# Designing a minibinder against a CoA-binding protein

The starting design is a 63-residue helical minibinder that lays its first and third helices against a CoA-binding protein from a Leptospiraceae bacterium. All structures and binding effects here are computed rather than measured, so they may be mistaken.

Target: MENVVLEKLKKKDLKIFLIGATNDKTKYGNTIYRDLKSKNIEVYGINPKATTIENDKAYHTIHEPNVKPDILNFVVPPKIGIEIIRDAINSGFDNFWLQPGAESEEIISLLEANKKNYLAHSCVMVQTR

Starting design: MSEELKKILEEAHKKVKEKYEDKNKELLKIVDKVKNIFVNDSSYSDEDVEIFIEVLFMLLLQQ

Co-folded model of the target and the binder:
Amino acid sequence: MENVVLEKLKKKDLKIFLIGATNDKTKYGNTIYRDLKSKNIEVYGINPKATTIENDKAYHTIHEPNVKPDILNFVVPPKIGIEIIRDAINSGFDNFWLQPGAESEEIISLLEANKKNYLAHSCVMVQTR
Amino acid sequence: MSEELKKILEEAHKKVKEKYEDKNKELLKIVDKVKNIFVNDSSYSDEDVEIFIEVLFMLLLQQ
């Protein structure tokens, strides 16, 4: 049985919003951003404080990009991510990828209660290699 | 393990060492030992290596 979010990786023009993308090279979110760019994946960096990430345009919220993502990929601690996830659910986003360490029982329960597709405990860099 | 998976493992390991070298050297000794086991013993599956990579990235996301 294949995961719905994982299956999105097969999409021709895959669009990923990376929540927690950053210019800080010591952070997981920078590593992921640079990796996805190197694979020519259309990644949109979401960071409340950055206007650019790795010299690309960045966005303060999931609502600023003028495109519909195939995946919301979360690389932030659960206490930060859960509020963004509530907003995403209420705004009709459907496909959630929780990087290792970004998940919590509360987040997973919330996504399940709202019938959203999700993948947890998987690194997008591994799955796109 | 595949070359791509090895690159991801090396990057994750490097970041964990940078984060914890002045915080928890005992953790790094364990991490280094486990990494060396996976690097030196090709009988482990890529899935086993992926689990270790996930643990390393969890350590990076912790505050």

On the binder's first helix, Leu5 and Ile8 rest against target Val126, while Glu11 and Lys15 reach target Thr31 and Thr26. On the third, Phe57 meets target Tyr28, Cys123 and Met125, and Met58 and Leu61 cover the target loop running from Pro100 to Ala102. Binder Glu50 forms a salt bridge with target Arg129.

Each variant changes the binder and is compared with the current lead, the best design so far. The contact partners named are always target residues.

## Variant 1

What happens when Ala12, in the first helix, goes to Ser?

Prediction: The effect is strongly negative, and no reliable bound arrangement emerges. Ala12 has no stable target contact, so lost contacts cannot explain this. Serine favors helices less than alanine does, which may matter.

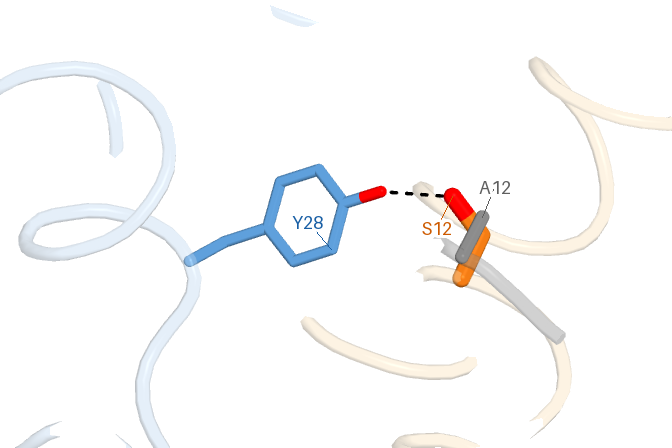
Ala12 to Ser near target Tyr28, with the old side chain gray, the new one orange and the target blue. Here and below, any dashes link polar atoms that lie close in one sampled model; the discussion ignores those that don't recur across predictions.

## Variant 2

How does the design respond to Glu11 to Ser with Glu54 to Gln?

Prediction: The pair has a negative effect. Ser11 only grazes Thr31, and Gln54 keeps Pro100 but leaves His121. New contacts elsewhere, with Tyr28 and Pro100, do not compensate. Either change could be responsible.

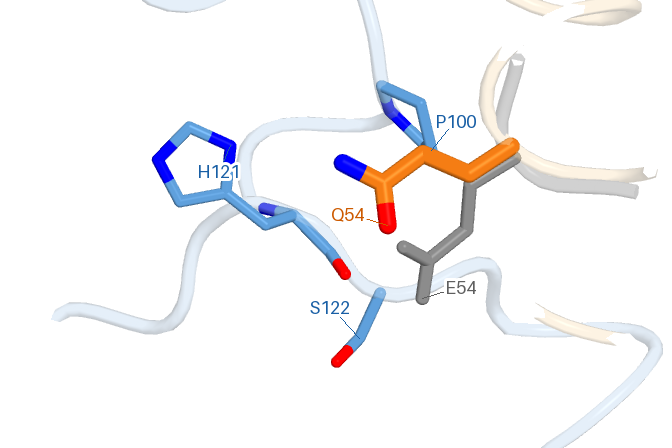
Glu54 to Gln, with target Pro100, His121 and Ser122.

## Variant 3

What follows from Glu50 to Ser and Leu61 to Tyr, both in the third helix?

Prediction: A large negative effect, with the binder's placement left uncertain. Serine cannot reproduce Glu50's salt bridge to Arg129, and tyrosine may be too bulky for Leu61's site beside Val75 and Gly101.

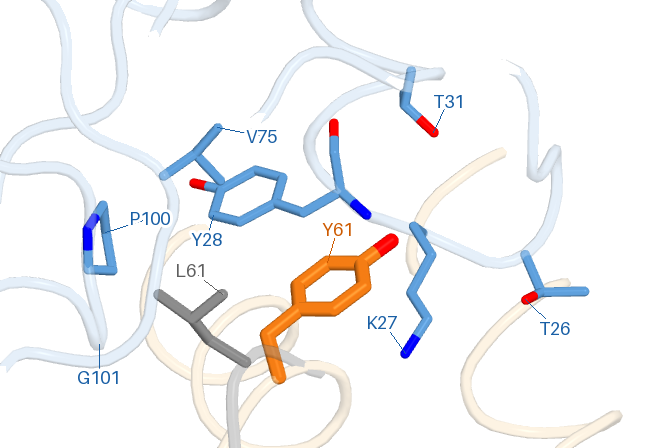
Leu61 to Tyr, with target residues including Tyr28, Val75 and Gly101.

## Variant 4

What if Ile8 goes to Gln and Met58 to Trp?

Prediction: The result is sharply negative, and the complex cannot be modelled with confidence. Glutamine brings a polar group to Ile8's greasy site on Met125 and Val126, while tryptophan could crowd Pro100 and Gly101. Their effects cannot be separated.

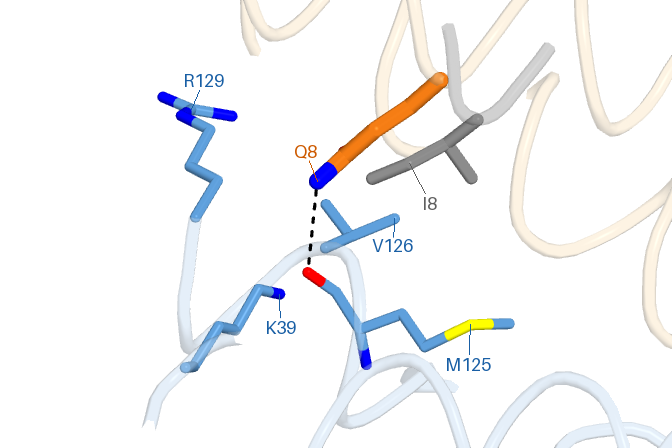
Ile8 to Gln, with target Lys39, Met125, Val126 and Arg129.

## Variant 5

What does Lys15 to Leu do in the first helix?

Prediction: The effect is positive, and this variant becomes the current lead. Leucine gives up lysine's hydrogen bond to the Lys25 backbone but stays against Thr26. Binder Glu11 gains a salt bridge with Arg34, and binder Leu60 now meets Tyr28. Removing a positive charge near target Lys25 and Lys27 may also help.

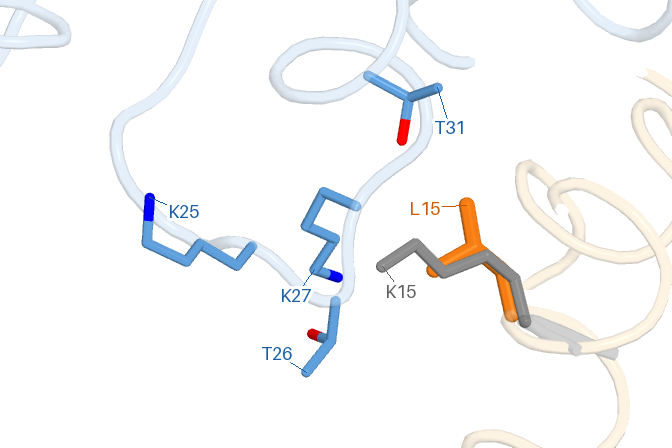
Lys15 to Leu, with target Lys25, Thr26, Lys27 and Thr31.

## Variant 6

How does Leu60 to Gly, late in the third helix, fare?

Prediction: Its effect is negative. Glycine has no side chain to lay against Tyr28 and may loosen the helix. Binder Leu15 picks up Lys27 and Tyr28, but the salt bridge from Glu11 to Arg34 disappears.

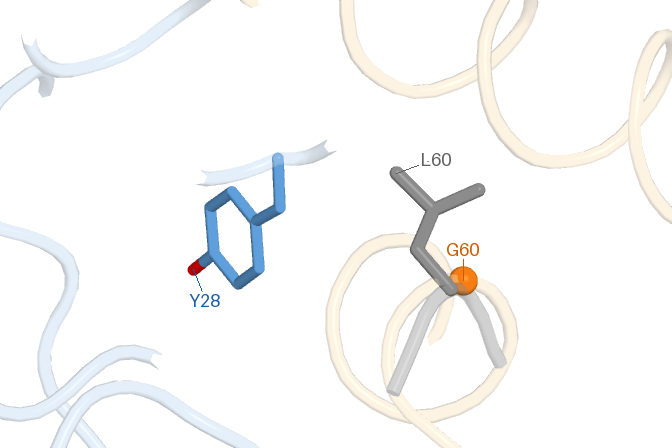
Leu60 to Gly, with target Tyr28.

## Variant 7

What comes of combining Leu15 to Met with Phe57 to Tyr?

Prediction: Together they have a negative effect. Met15 reaches beyond Thr26 to Lys27 and Thr31, and Tyr57 keeps phenylalanine's partners, but binder Leu60 loses Tyr28. The added hydroxyl may suit a nonpolar site poorly, though neither change is tested alone.

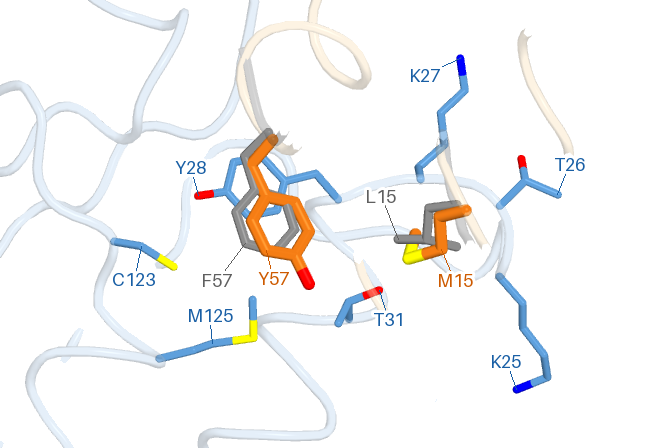
Leu15 to Met and Phe57 to Tyr, with target residues including Thr26, Tyr28 and Met125.

## Variant 8

What is the effect of Phe57 to Ile plus Leu61 to Met?

Prediction: It is negative. Ile57 trades Met125 for Pro100, Met61 trades Tyr28 for Pro77, and binder Met58 slips off Gly101. Both replacements remain hydrophobic, suggesting that shape matters here too.

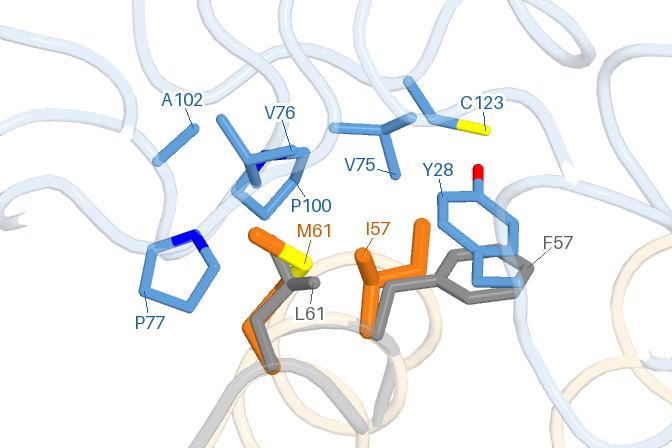
Phe57 to Ile and Leu61 to Met, with target residues including Tyr28, Pro77 and Pro100.

## Variant 9

How does the binder take Ile8 to Phe alongside Leu61 to Gly?

Prediction: The effect is heavily negative, leaving no dependable bound model. Phenylalanine may overfill the space by Met125 and Val126, while glycine removes the side chain spanning Tyr28, Val75 and Ala102. Either could suffice.

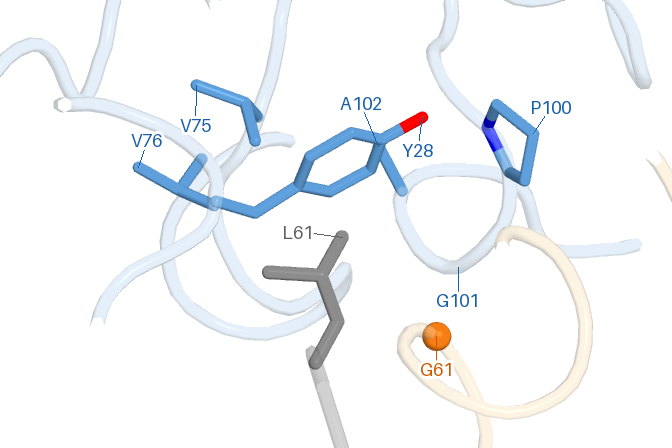
Leu61 to Gly, with target residues including Tyr28, Val75 and Ala102.

## Variant 10

What happens with Leu15 to Phe?

Prediction: This change has a strongly negative effect. The ring keeps Thr26 and adds Thr31, but binder Glu11 loses its salt bridge with Arg34. A rigid, bulky group may disturb this edge of the interface, although the contacts hardly account for so large a drop.

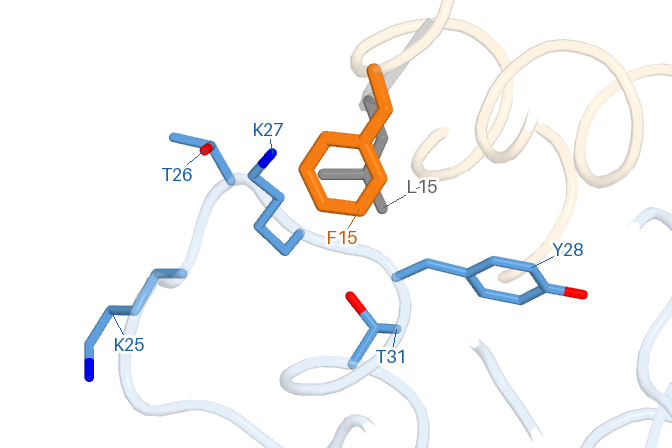
Leu15 to Phe, with target residues including Thr26 and Thr31.

## Variant 11

What about Ser2 to Glu, in the opening loop, with Glu18 to His, in the first helix?

Prediction: The combined effect is positive, and both changes join the current lead. Ser2 only brushes Arg129, whereas Glu2 lies along it and forms a salt bridge. His18 turns a marginal contact with Thr26 into a steady one. The gain comes despite binder Glu4 nearing the like-charged Asp35, and cannot be assigned to either change alone.

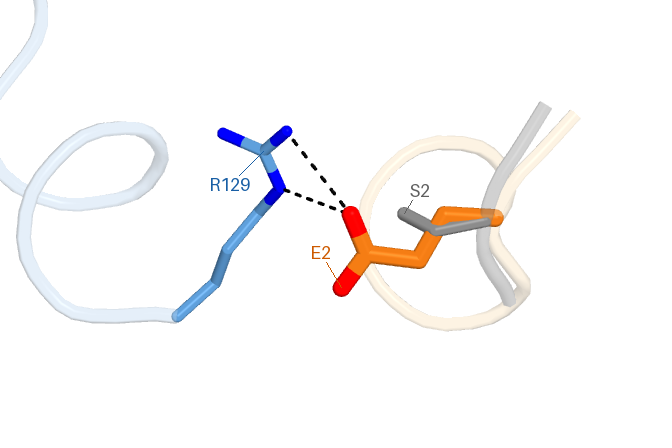
Ser2 to Glu, with target Arg129.

## Variant 12

Does Leu61 to Ile make a difference?

Prediction: Yes, a negative one. Isoleucine keeps most of leucine's partners but exchanges Val76 for Pro77. It is the same size yet branches closer to the backbone, which may fit both the site and the helix less well.

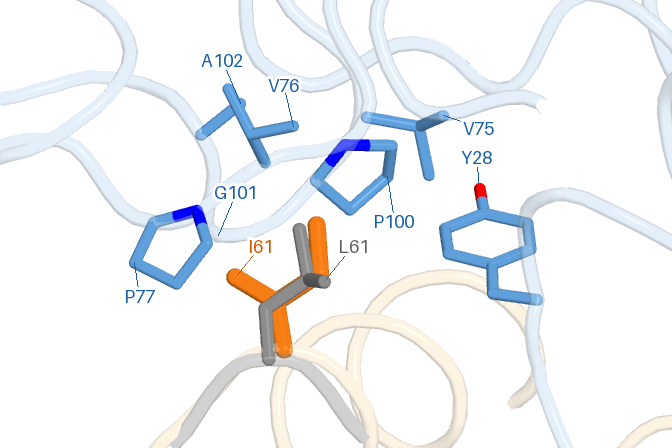
Leu61 to Ile, with target residues including Val75, Val76 and Pro77.

## Variant 13

How does Ala12 to Ser fare on the current lead?

Prediction: The effect is negative, though less severe than on the starting design. Neither side chain holds a target contact, but binder Leu5 loses Val126, hinting at an indirect influence on how the first helix sits.

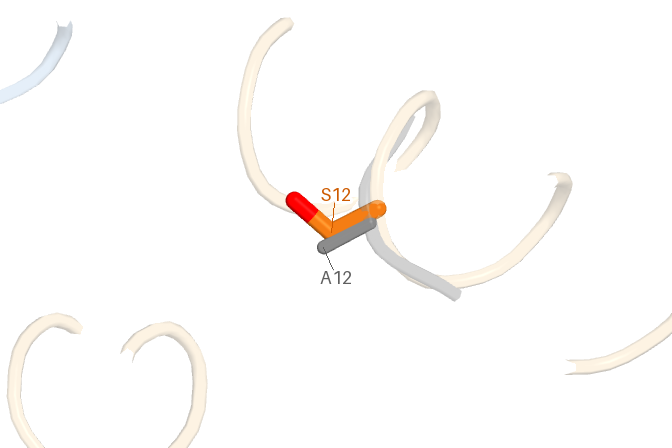
Ala12 to Ser, with no target residue near enough to draw.

## Variant 14

What results from Leu15 to Asn?

Prediction: A negative effect. Asparagine keeps Thr26 and adds a hydrogen bond to Thr31, and binder Glu4 gains a salt bridge with Lys39, yet Leu60 loses Tyr28. The new polar contacts apparently do not make up for leucine's nonpolar surface and stronger helix preference.

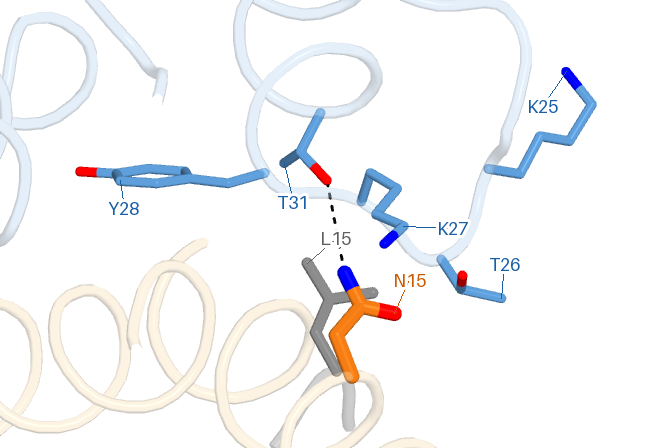
Leu15 to Asn, with target residues including Thr26 and Thr31.

## Variant 15

What if the binder's Leu28, in its second helix, goes to Val?

Prediction: The effect is essentially neutral, and the current lead stays. Neither residue makes a lasting target contact, and the binder seems to tolerate the smaller hydrophobic group.

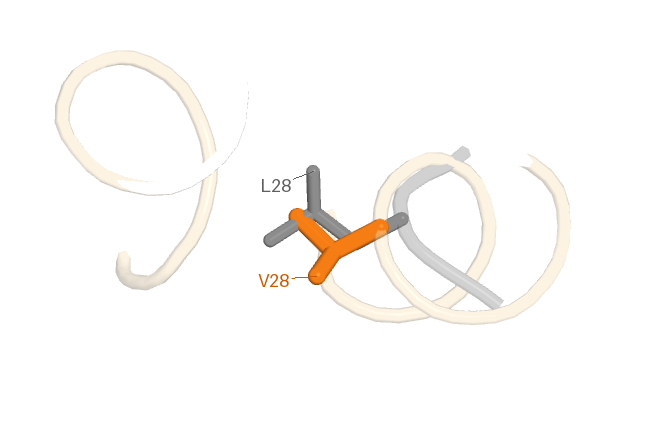
Binder Leu28 to Val, with no target residue near enough to draw.

## Variant 16

How does Met58 to Leu play out in the third helix?

Prediction: There is no clear effect, so Met58 is kept. Leucine covers Pro100 and Gly101 just as methionine does, suggesting that either medium-sized nonpolar side chain serves.

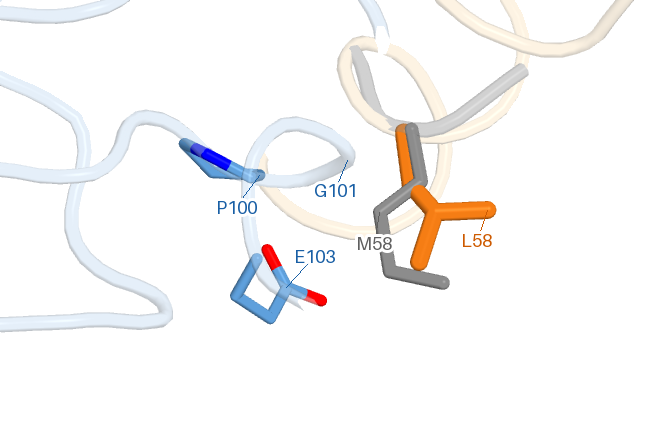
Met58 to Leu, with target Pro100, Gly101 and Glu103.

## Variant 17

What does Ile8 to Thr do?

Prediction: Here the effect is negative. Threonine holds Met125 but loses Val126, and a new salt bridge from binder Glu4 to Lys39 does not offset that. The smaller, more polar side chain probably covers this hydrophobic patch less well.

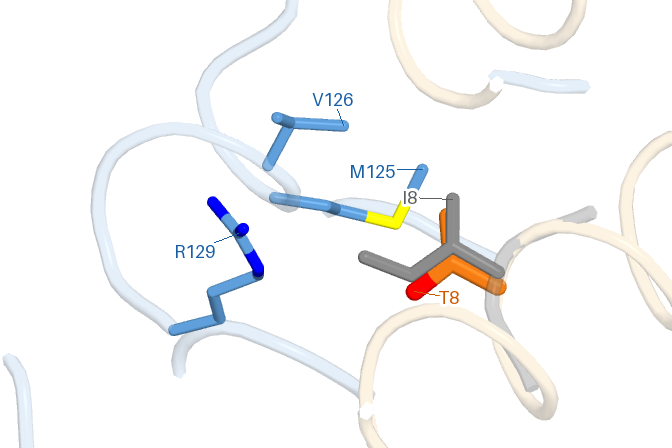
Ile8 to Thr, with target Met125, Val126 and Arg129.

## Variant 18

What happens when Phe57 to Met is paired with Leu61 to Ile?

Prediction: The pairing is negative. Met57 leaves Met125 for Pro100, while Ile61 gains Pro77 but loses Tyr28, Val76 and Ala102. Since Ile61 is unfavorable alone, methionine's share is unclear.

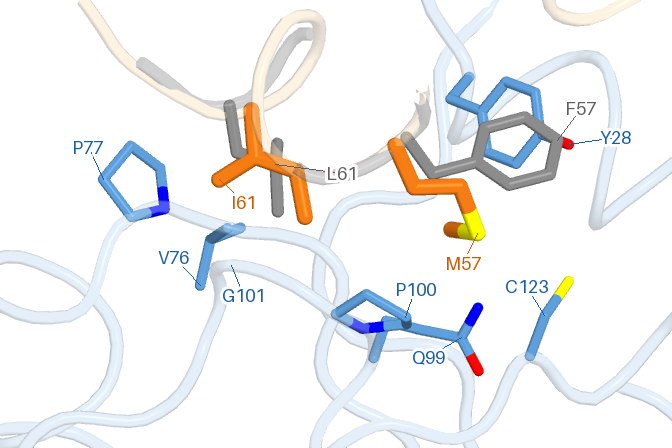
Phe57 to Met and Leu61 to Ile, with target residues including Tyr28, Pro77 and Pro100.

## Variant 19

What does Leu60 to Gly do now that Glu2 and His18 are present?

Prediction: The effect is again negative. Position 60 loses Tyr28, and binder Glu11 loses both its hydrogen bond to Thr31 and its salt bridge with Arg34. As before, Leu15 gains Lys27 and Tyr28 without repairing the loss.

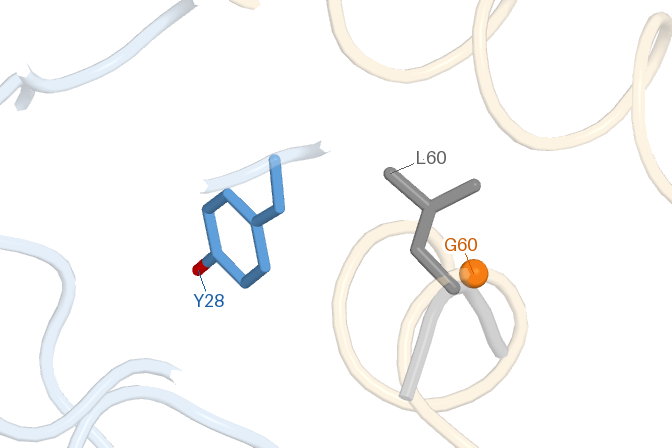
Leu60 to Gly, beside target Tyr28.

## The final design

The best design is variant 11, which carries Ser2 to Glu, Lys15 to Leu and Glu18 to His. Its predicted advantage over the start is large, and its interface is modelled with confidence.

Final design: MEEELKKILEEAHKLVKHKYEDKNKELLKIVDKVKNIFVNDSSYSDEDVEIFIEVLFMLLLQQ

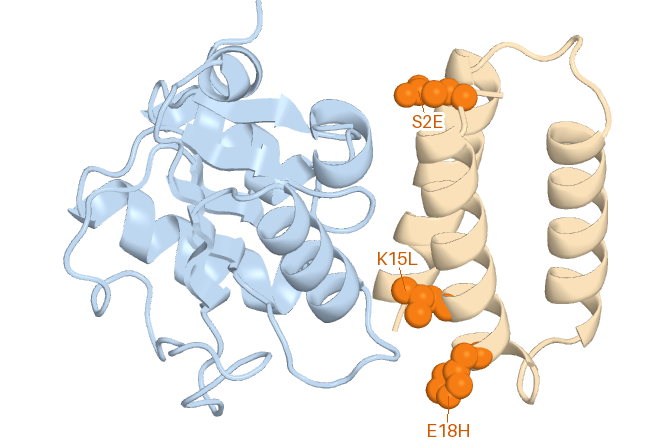
The final complex, with the target pale blue, the binder pale orange and the side chains that differ from the start as orange spheres.

## What this target wants

The predictions favor a closely fitted hydrophobic center. On the binder, that means Ile8 against target Met125 and Val126, Leu60 against target Tyr28, and Leu61 among target Tyr28, Val75, Val76, Gly101 and Ala102. Phe57 is worth keeping, though it is only ever replaced alongside another change. Position 58 accepts methionine or leucine.

At the edges, the favored design has Leu15 and His18 beside target Thr26, and acidic side chains facing the target's arginines: Glu2 and Glu50 at Arg129, and Glu11 at Arg34.

The predictions argue against threonine at binder position 8, serine at 12, lysine, asparagine or phenylalanine at 15, glycine at 60 and isoleucine at 61. An added contact is no guarantee of better predicted binding, especially when established ones are lost elsewhere.